The target is an SDR family NAD(P)-dependent oxidoreductase from Actinomycetes, or possibly one domain of it.

Target sequence: MTRTVLVTGGGTGIGRAVAERFAAAGDTVVVTGRRREPLERTAKELGDRVSALVCDSTDADSLTAALPELPARIDVLVNNAGGNTDLDTVG

Starting antibody Fv, numbered sequentially along each chain: VH: EVQLQQSGAELVRPGASVKLSCKASGYDFTDAVMHWVKQTPVHGLEWIGAIYPRFGLIVYNQKFKGKATLTADISSTTAYMELRSLTSEDSAVYFCISILMETKPHYWGQGTTLTVSS VL: DIVMTQSPSSLAVSAGEKVTLSCKSSQSLLLSINNKNVLAWYQQKPGLSPTLLIYWASTRASGVPDRFTGSGSGTDFTLTITSVQAEDLAVYYCKQSLKSVTFGGGTKLEIK

Folding the sequences together gives this model.
């Protein structure tokens, strides 16, 4: 039974660390971010369980309309790309 | 069977508020994104916003910020849209739309007609 | 914001004819994670709610007749009806949901 985890701002810093932890636990992880190259590099480095969703938005609310386009429904949302600093971590 | 049952037609005066409802059945209410759409003869279909009850995510079309407020009650599997400060330009048919996955059926409610008459 | 432009705004054809409806977006609708164009076509018959015809630009929804074909990619999309039937009298809308949600202005199809 594989969960699908969405991590906003998952290309760098704390978001990347969170994505790595979920992937290591066996979860499927989608990371989002505004810049394609850093985000895709992170996804590749973190392995086959991690996919990149390049998004022109900085928060989870803006992704709402696009969520049905993902290959699986989201079980866990980590909103790391909010209006605060990198100190806005898991949960 | 999946069904979206919208509340009945409304006739209201300018300046009032109205709260439209969309009762969902036949699927896990929290797993789908619920959209709201306005339809008029002049503008066709206009997206108002969406709510995803599982995570409490809400997004609005900028045009409707301040006009529309979306909420959802998981226990009654009902989505709501409140429209405030009504004018004749708010007269329209309003639809709710539930989408679980793009590859699954997109379910539309039957529409609610709102008439704002001075 | 992605602008969706449909053409023509209306047309009338005889039953059995082929029609082609255009939908153009101001930005590419390609979603990189699955390599699909996030473009749907809806049919709205008079007095009824819209129903889904096509998703991901070219995939027919369940139960949709083979005469409906979606095609195109990037910014240019087409809905083709290869042999129009009387029951195809409707307004056809395209919609993008890649960034926010935007509908096209619709194309009204009448049968002579």
């Amino acid at each position: 039974m594989t969960r699908t985890v969405l991590v906003t701002g998952g290309g760098t810093g704390i978001g990347r660390a969170v994505a790595e932890r979920f992937a290591a636990a066996g979860d499927t992880v989608v990371v989002t971010g505004r810049r394609r190259e850093p985000l895709e590099r992170t996804a590749k480095e973190l392995g086959d369980r991690v996919s990149a969703l390049v998004c022109d938005s900085t928060d989870a609310d803006s992704l709402t309309a696009a969520l049905p386009e993902l290959p699986a429904r989201i079980d866990v949302l980590v909103n790391n790309a909010g209006g605060n600093t990198d100190l806005d971590t898991v949960g | 069977e999946v069904q979206l049952q919208q509340s009945g037609a409304e006739l209201v005066r300018p300046g009032a508020s109205v709260k439209l409802s969309c009762k969902a059945s036949g699927y896990d209410f929290t797993d789908a994104v619920m959209h709201w759409v306005k339809q008029t003869p002049v503008h066709g279909l206009e997206w108002i916003g969406a709510i995803y009850p599982r995570f409490g995510l809400i997004v609005y079309n900028q045009k409707f910020k301040g006009k529309a407020t979306l909420t959802a009650d998981i226990s009654s599997t009902t989505a709501y849209m409140e429209l405030r400060s009504l004018t004749s330009e708010d007269s329209a048919v309003y639809f709710c739309i539930s989408i679980l996955m793009e590859t699954k059926p997109h379910y539309w409610g039957q529409g609610t007609t709102l008439t704002v008459s001075s | 914001d992605i602008v969706m432009t449909q053409s023509p705004s209306s047309l009338a054809v005889s039953a059995g004819e082929k029609v082609t409806l255009s939908c153009k977006s101001s930005q590419s609708l390609l979603l990189s994670i699955n390599n699909k164009n996030v473009l749907a076509w809806y049919q709205q018959k008079p007095g009824l709610s819209p129903t889904l015809l096509i998703y991901w630009a070219s995939t027919r929804a369940s139960g949709v007749p083979d005469r409906f074909t979606g095609s195109g990619s990037g910014t240019d999309f087409t809905l083709t009806i290869t042999s129009v039937q009387a029951e195809d009298l409707a307004v056809y809308y395209c919609k993008q949901s890649l960034k926010s949600v935007t509908f096209g202005g619709g194309t009204k199809l009448e049968i002579k």

All structures and effects on binding described here are computed predictions, not measurements.

Q: VL Ser100, in CDR-L3, only grazes the target's Ala65. What happens with glycine in place of Ser100?

A: The design is predicted to bind more tightly and becomes the current lead. Glycine keeps the same faint contact, so the contacts do not explain the gain. Its extra backbone freedom may let the loop settle more comfortably.

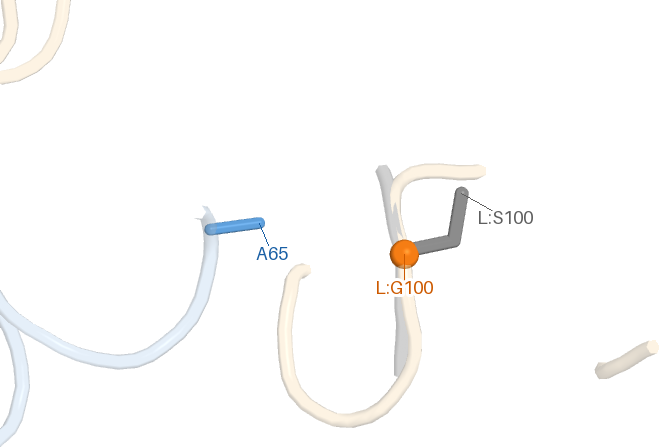
Glycine in place of VL Ser100 near target Ala65, with the old side chain gray, the new residue orange and the target blue. Here and below, any dashes link polar atoms that lie close in one sampled model; the text goes by what most predictions agree on, which may be fewer bonds.

Q: VL Ser97, in the same loop, hydrogen-bonds to the target's Glu69. What about threonine in place of Ser97?

A: Computed binding is about the same, and the current lead stands. Threonine also carries a hydroxyl and keeps the bond, while its extra methyl seems to add nothing.

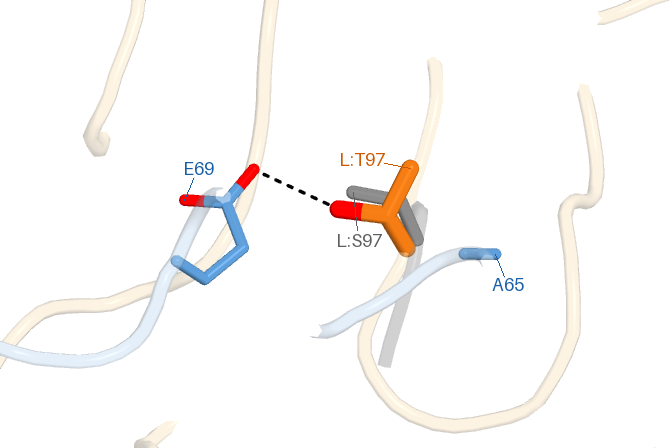
Threonine in place of VL Ser97, with target Ala65 and Glu69.

Q: VH Leu100, in CDR-H3, brushes the target's Pro68. How does proline in place of Leu100 fare?

A: It performs on a par with the current lead in silico and is not kept. Proline is just as marginal a neighbour of Pro68, which suggests that this side chain contributes little.

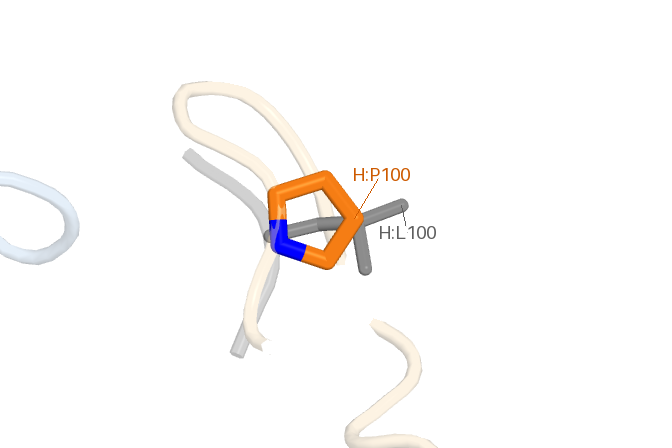
Proline in place of VH Leu100, with no target residue near enough to draw.

Q: VL Leu98, in CDR-L3, has only slight contact with the target's Ala66. What follows from valine in place of Leu98?

A: Computed binding goes down, so leucine stays. The slight contact persists, but others shift. VH Leu57 loses target Thr64, and VL Ile33 trades target Ser51 for Leu53. New hydrogen bonds link VH Arg54 to the target's Ile74 backbone and VL Asn34 to its Glu69. The cost may be indirect, with the branched valine altering how the loops sit.

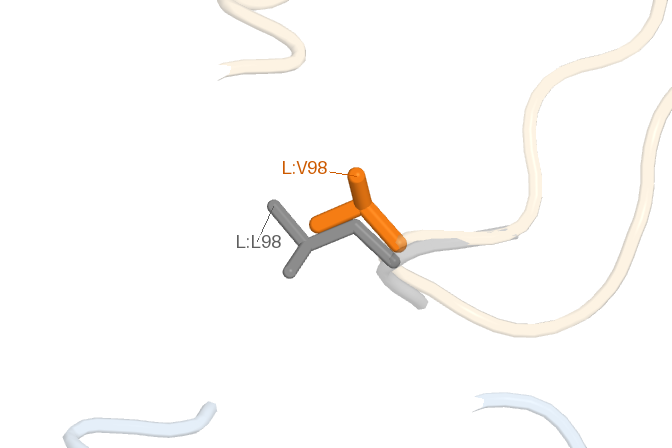
Valine in place of VL Leu98, with no target residue within drawing range.

Q: VL Ser32, in CDR-L1, lies at the fringe of the target's Arg36 and Ala52. What does aspartate in place of Ser32 do?

A: Predicted affinity hardly moves, and the replacement is set aside. Aspartate forms a salt bridge with Arg36 but also comes close to the target's negatively charged Glu40. Attraction and repulsion probably cancel.

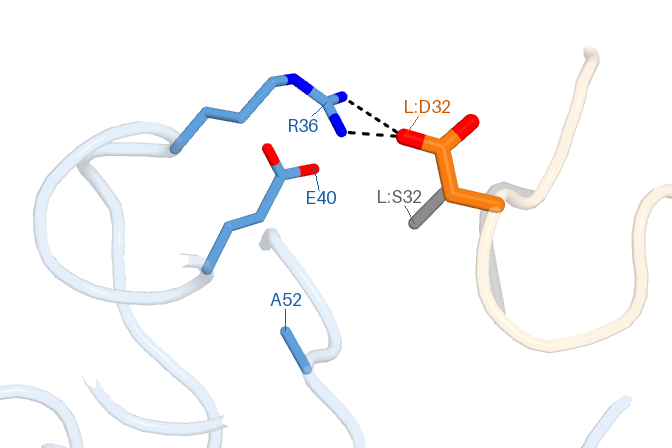
Aspartate in place of VL Ser32, with target Arg36, Glu40 and Ala52.

Q: Next door, VL Ile33 rests against the target's strand residues Val30 and Ser51. What about aspartate in place of Ile33?

A: This is expected to reduce affinity sharply, and isoleucine is retained. The antibody can no longer be placed reliably, so there are no new contacts to read. A carboxylate against a largely nonpolar patch would likely shed water without finding a partner in return.

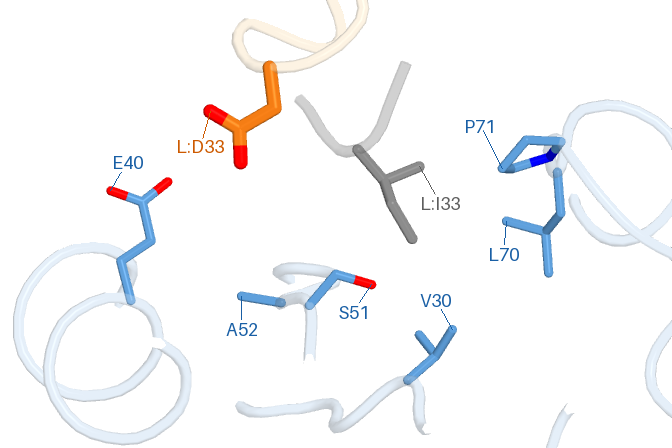
Aspartate in place of VL Ile33, overlaid on the earlier design's pose, with target Val30, Ser51, Leu70 and Pro71.

Q: VH Val59, in CDR-H2, lies against Asp61 and Thr64 on a target helix. What comes of alanine in place of Val59?

A: Computed binding is essentially unchanged, and the current lead remains. Alanine scarcely reaches either residue, and VH Leu57 loses Asp61, but VH Val33 picks up Thr64. That may compensate, or the valine may simply matter little.

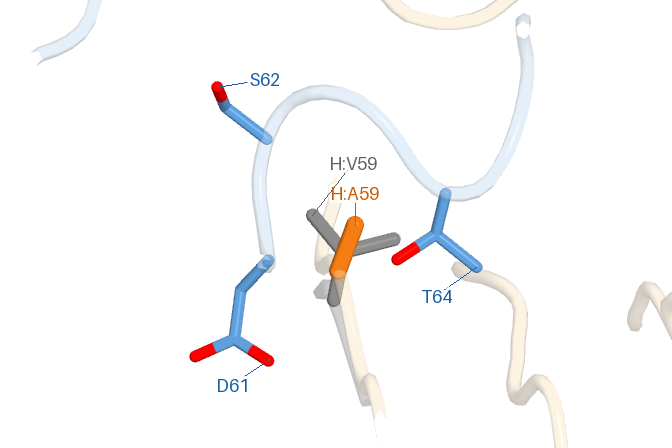
Alanine in place of VH Val59, with target Asp61, Ser62 and Thr64.

Q: VL Leu31, in CDR-L1, leans on the target's Glu69. How does arginine in place of Leu31 do?

A: The design is predicted to bind far more weakly and is dropped. No dependable model of the complex emerges. Arginine could in principle pair with glutamate, but the target's Leu53 and Leu70 are also nearby, and such greasy surroundings probably suit a large charged group poorly.

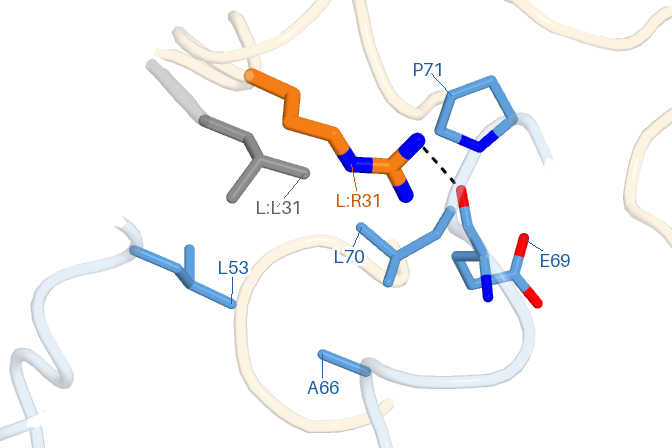
Arginine in place of VL Leu31, with target Leu53, Ala66, Glu69 and Leu70.

Q: Return to VL Ile33, beside the target's Val30 and Ser51. What happens with tyrosine in place of Ile33?

A: It underperforms badly in silico, so the current lead holds. Tyrosine keeps both contacts and spreads onto target Ala52, Leu53, Leu70 and Pro71. VH Met101 gains contact with target Arg73 and Ile74, and VH Lys104 hydrogen-bonds to the Leu70 backbone. These additions do not explain the loss. Perhaps the ring is too bulky and forces a poorer overall fit.

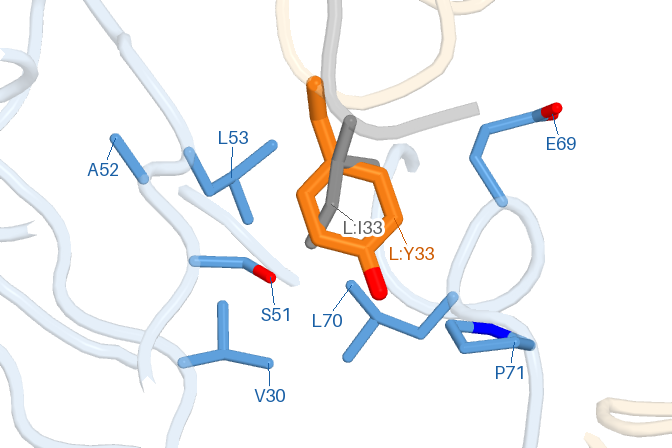
Tyrosine in place of VL Ile33, with target Val30, Ser51, Ala52, Leu53, Leu70 and Pro71.

Q: VH Phe55, in CDR-H2, covers the target's Ile74, Val76 and Leu77 and reaches Asp88. What about valine in place of Phe55?

A: This replacement is expected to hurt and is not adopted. Valine leaves that patch and meets only target Asp75. Elsewhere, VH Tyr52 bonds to the target's Ile74 backbone, VH Met101 meets its Arg73, and VL Ile33 its Leu70. These apparently cannot make up for the ring's hydrophobic cover.

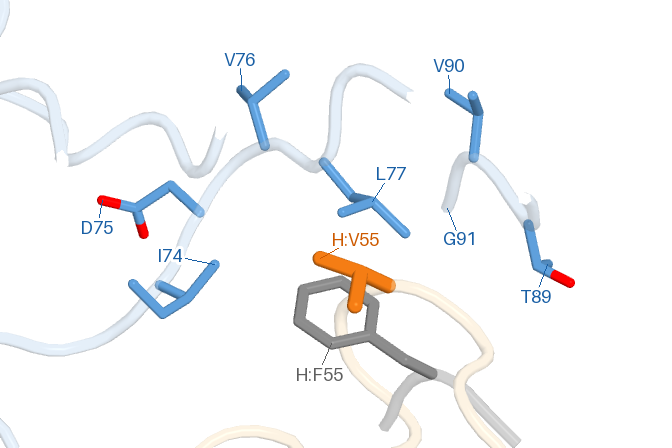
Valine in place of VH Phe55, with target Ile74, Asp75, Val76 and Leu77.

Q: VH Leu57, also in CDR-H2, nestles among the target's Ala60, Asp61, Thr64 and Leu77. What does lysine in place of Leu57 bring?

A: Computed binding falls steeply, and leucine is kept. The prediction settles on no trustworthy arrangement. Although Asp61 offers an opposite charge, the niche is largely nonpolar, and burying lysine there is probably costly.

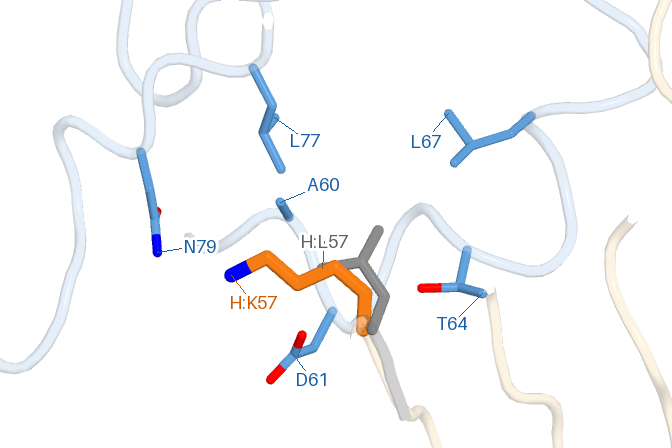
Lysine in place of VH Leu57, with target Ala60, Asp61, Thr64 and Leu77.

Q: In that same niche between the target's helix and its Leu77, what about phenylalanine in place of VH Leu57?

A: Much weaker binding is predicted, and the current lead is unchanged. Again the antibody's position is uncertain. Hydrophobicity alone is evidently not enough, and the site seems to need leucine's size and shape as well.

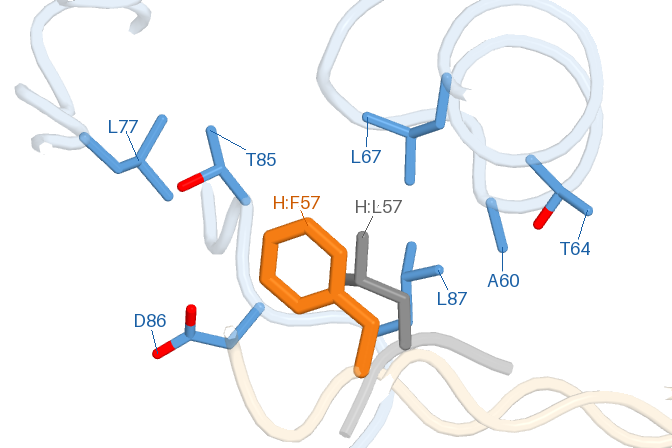
Phenylalanine in place of VH Leu57, with target Ala60, Thr64, Leu67 and Leu77.

Q: Back in CDR-L1, VL Leu31 still lies against the target's Glu69. What happens with methionine in place of Leu31?

A: The design outperforms the current lead in silico and takes over, carrying VL Gly100 with it. Methionine keeps the Glu69 contact and extends to target Leu53 and Leu70. A flexible, unbranched side chain can plausibly reach these leucines without bringing the charge that arginine does.

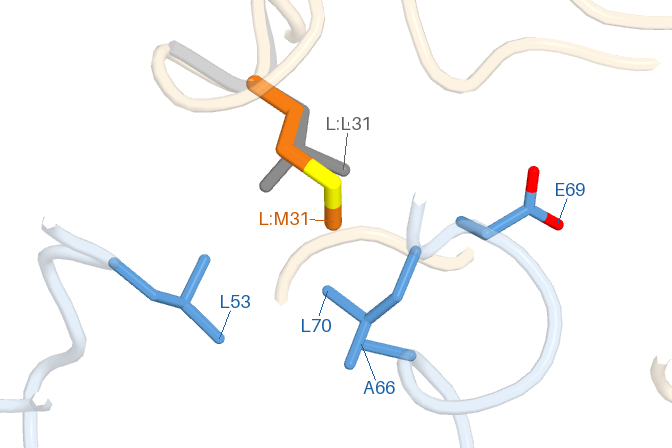
Methionine in place of VL Leu31, with target Leu53, Ala66, Glu69 and Leu70.

Q: VH Ile99, in CDR-H3, sits against the target's Pro68. How does valine in place of Ile99 compare?

A: No real change in affinity is expected, so isoleucine stays. Valine preserves the contact, suggesting that either branched hydrophobic residue serves.

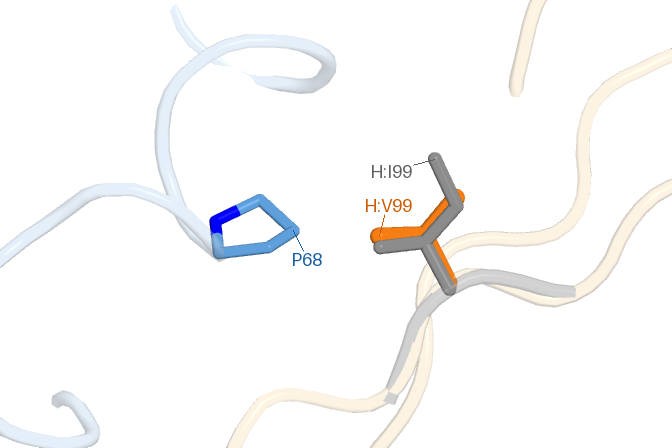
Valine in place of VH Ile99, with target Pro68.

Q: In the current lead, VH Phe55 lies across the target's Ile74, Val76 and Leu77. What about tryptophan in place of Phe55?

A: Computed binding drops a long way, and the design is discarded. Tryptophan keeps Ile74 and Leu77 but exchanges Val76 for target Val90, while VH Leu57 loses Leu77. The larger ring may displace its neighbour. With valine apparently too small, phenylalanine looks well matched to this patch.

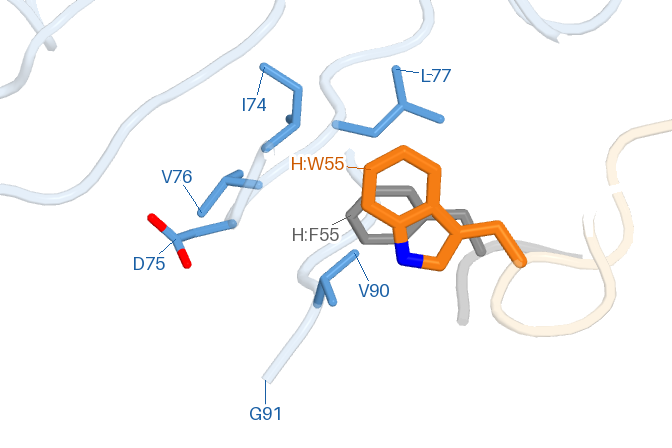
Tryptophan in place of VH Phe55, with target Ile74, Val76, Leu77 and Val90.

Q: VL Ile33 now contacts the target's Val30, Ser51 and Pro71. What follows from glycine in place of Ile33?

A: This is expected to hurt greatly and is not carried forward. Glycine only skims target Ala52 and Leu53, and VL Met31 loses target Leu70. Taken with aspartate and tyrosine, the result suggests that this position needs a medium-sized nonpolar side chain, which may also steady the loop.

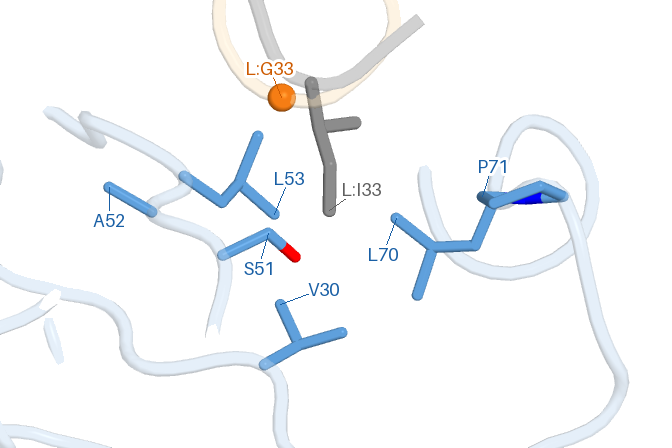
Glycine in place of VL Ile33, with target Val30, Ser51, Ala52, Leu53 and Pro71.

Q: VH Ala50, in CDR-H2, is just within reach of the target's Thr64. What does valine in place of Ala50 do?

A: It is predicted to bind more weakly, leaving the current lead as it is. Valine presses more firmly on Thr64, but VH Phe55 loses target Val76, and both the VH Leu57 contact and the VH Ile58 backbone hydrogen bond with target Asp61 disappear. The added bulk probably props the loop away from the target.

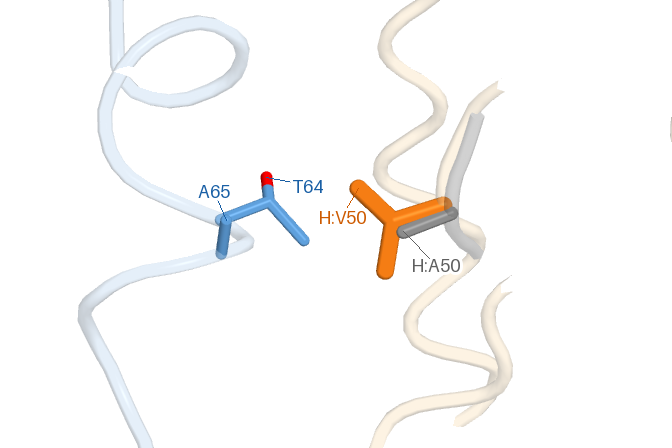
Valine in place of VH Ala50, with target Thr64 and Ala65.

Q: At the same spot beside the target's Thr64, what about methionine in place of VH Ala50?

A: The design underperforms by a wide margin in silico, so alanine remains. No binding geometry can be assigned with confidence. As with valine, crowding is the likely cause, and a longer side chain would make it worse.

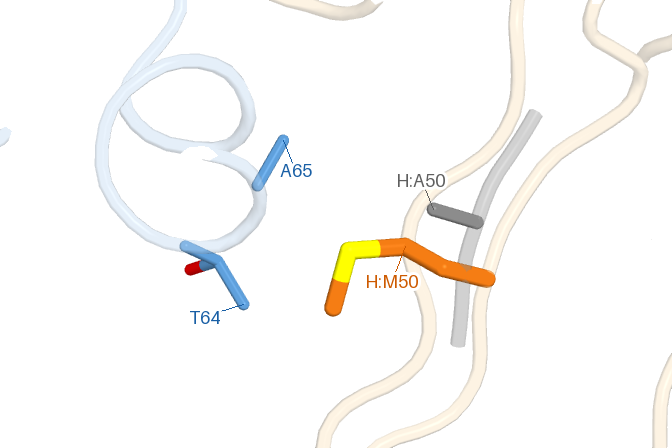
Methionine in place of VH Ala50, with target Thr64 and Ala65.

The best design overall has glycine in place of VL Ser100 and methionine in place of VL Leu31. It is predicted to bind far more tightly than the starting antibody, though its modelled interface is only moderately confident.

Final sequence: VH: EVQLQQSGAELVRPGASVKLSCKASGYDFTDAVMHWVKQTPVHGLEWIGAIYPRFGLIVYNQKFKGKATLTADISSTTAYMELRSLTSEDSAVYFCISILMETKPHYWGQGTTLTVSS VL: DIVMTQSPSSLAVSAGEKVTLSCKSSQSLLMSINNKNVLAWYQQKPGLSPTLLIYWASTRASGVPDRFTGSGSGTDFTLTITSVQAEDLAVYYCKQSLKGVTFGGGTKLEIK

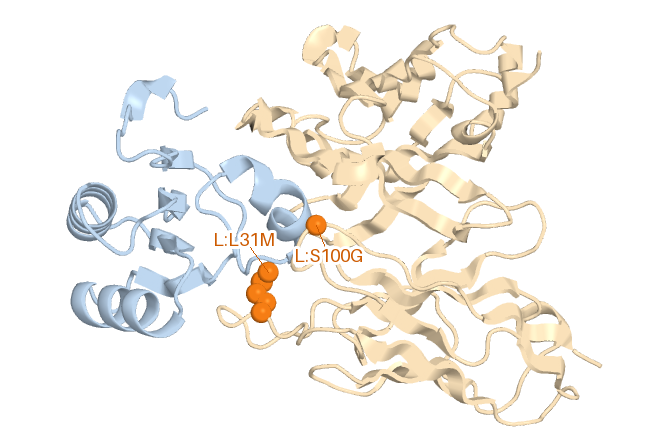
The whole final complex, with the target pale blue, the antibody pale orange and the side chains that differ from the start as orange spheres.

What does this target want from a binder? The predictions favor closely fitted nonpolar side chains in CDR-H2 and CDR-L1. In VH, that means Phe55 over the target's Ile74, Val76 and Leu77, Leu57 between its helix and Leu77, and a small Ala50 beside its Thr64. In VL, it means Ile33 against the target's Val30, Ser51 and Pro71, and flexible Met31 reaching its Leu53 and Leu70. CDR-L3 does better with Gly100 and with Leu98 retained, though direct contacts explain neither preference.

Polar contacts surround these positions in the model. VL Asn34, Trp56 and Ser97 hydrogen-bond to the target's Glu69, while VH Asp31 pairs with its Arg73 and VL Lys99 with its Asp56. Of these, only Ser97 is varied, and threonine serves equally. The replacements at VL Ser32 and at VH Val59, Ile99 and Leu100 also make little predicted difference.

The predictions argue against the charges tried at VL positions 31 and 33 and VH position 57, against added bulk at VH positions 50, 55 and 57 or VL position 33, and against shrinking VH Phe55 or VL Ile33. They favor a side chain that fits without disturbing its neighbours over one that merely touches more of the target.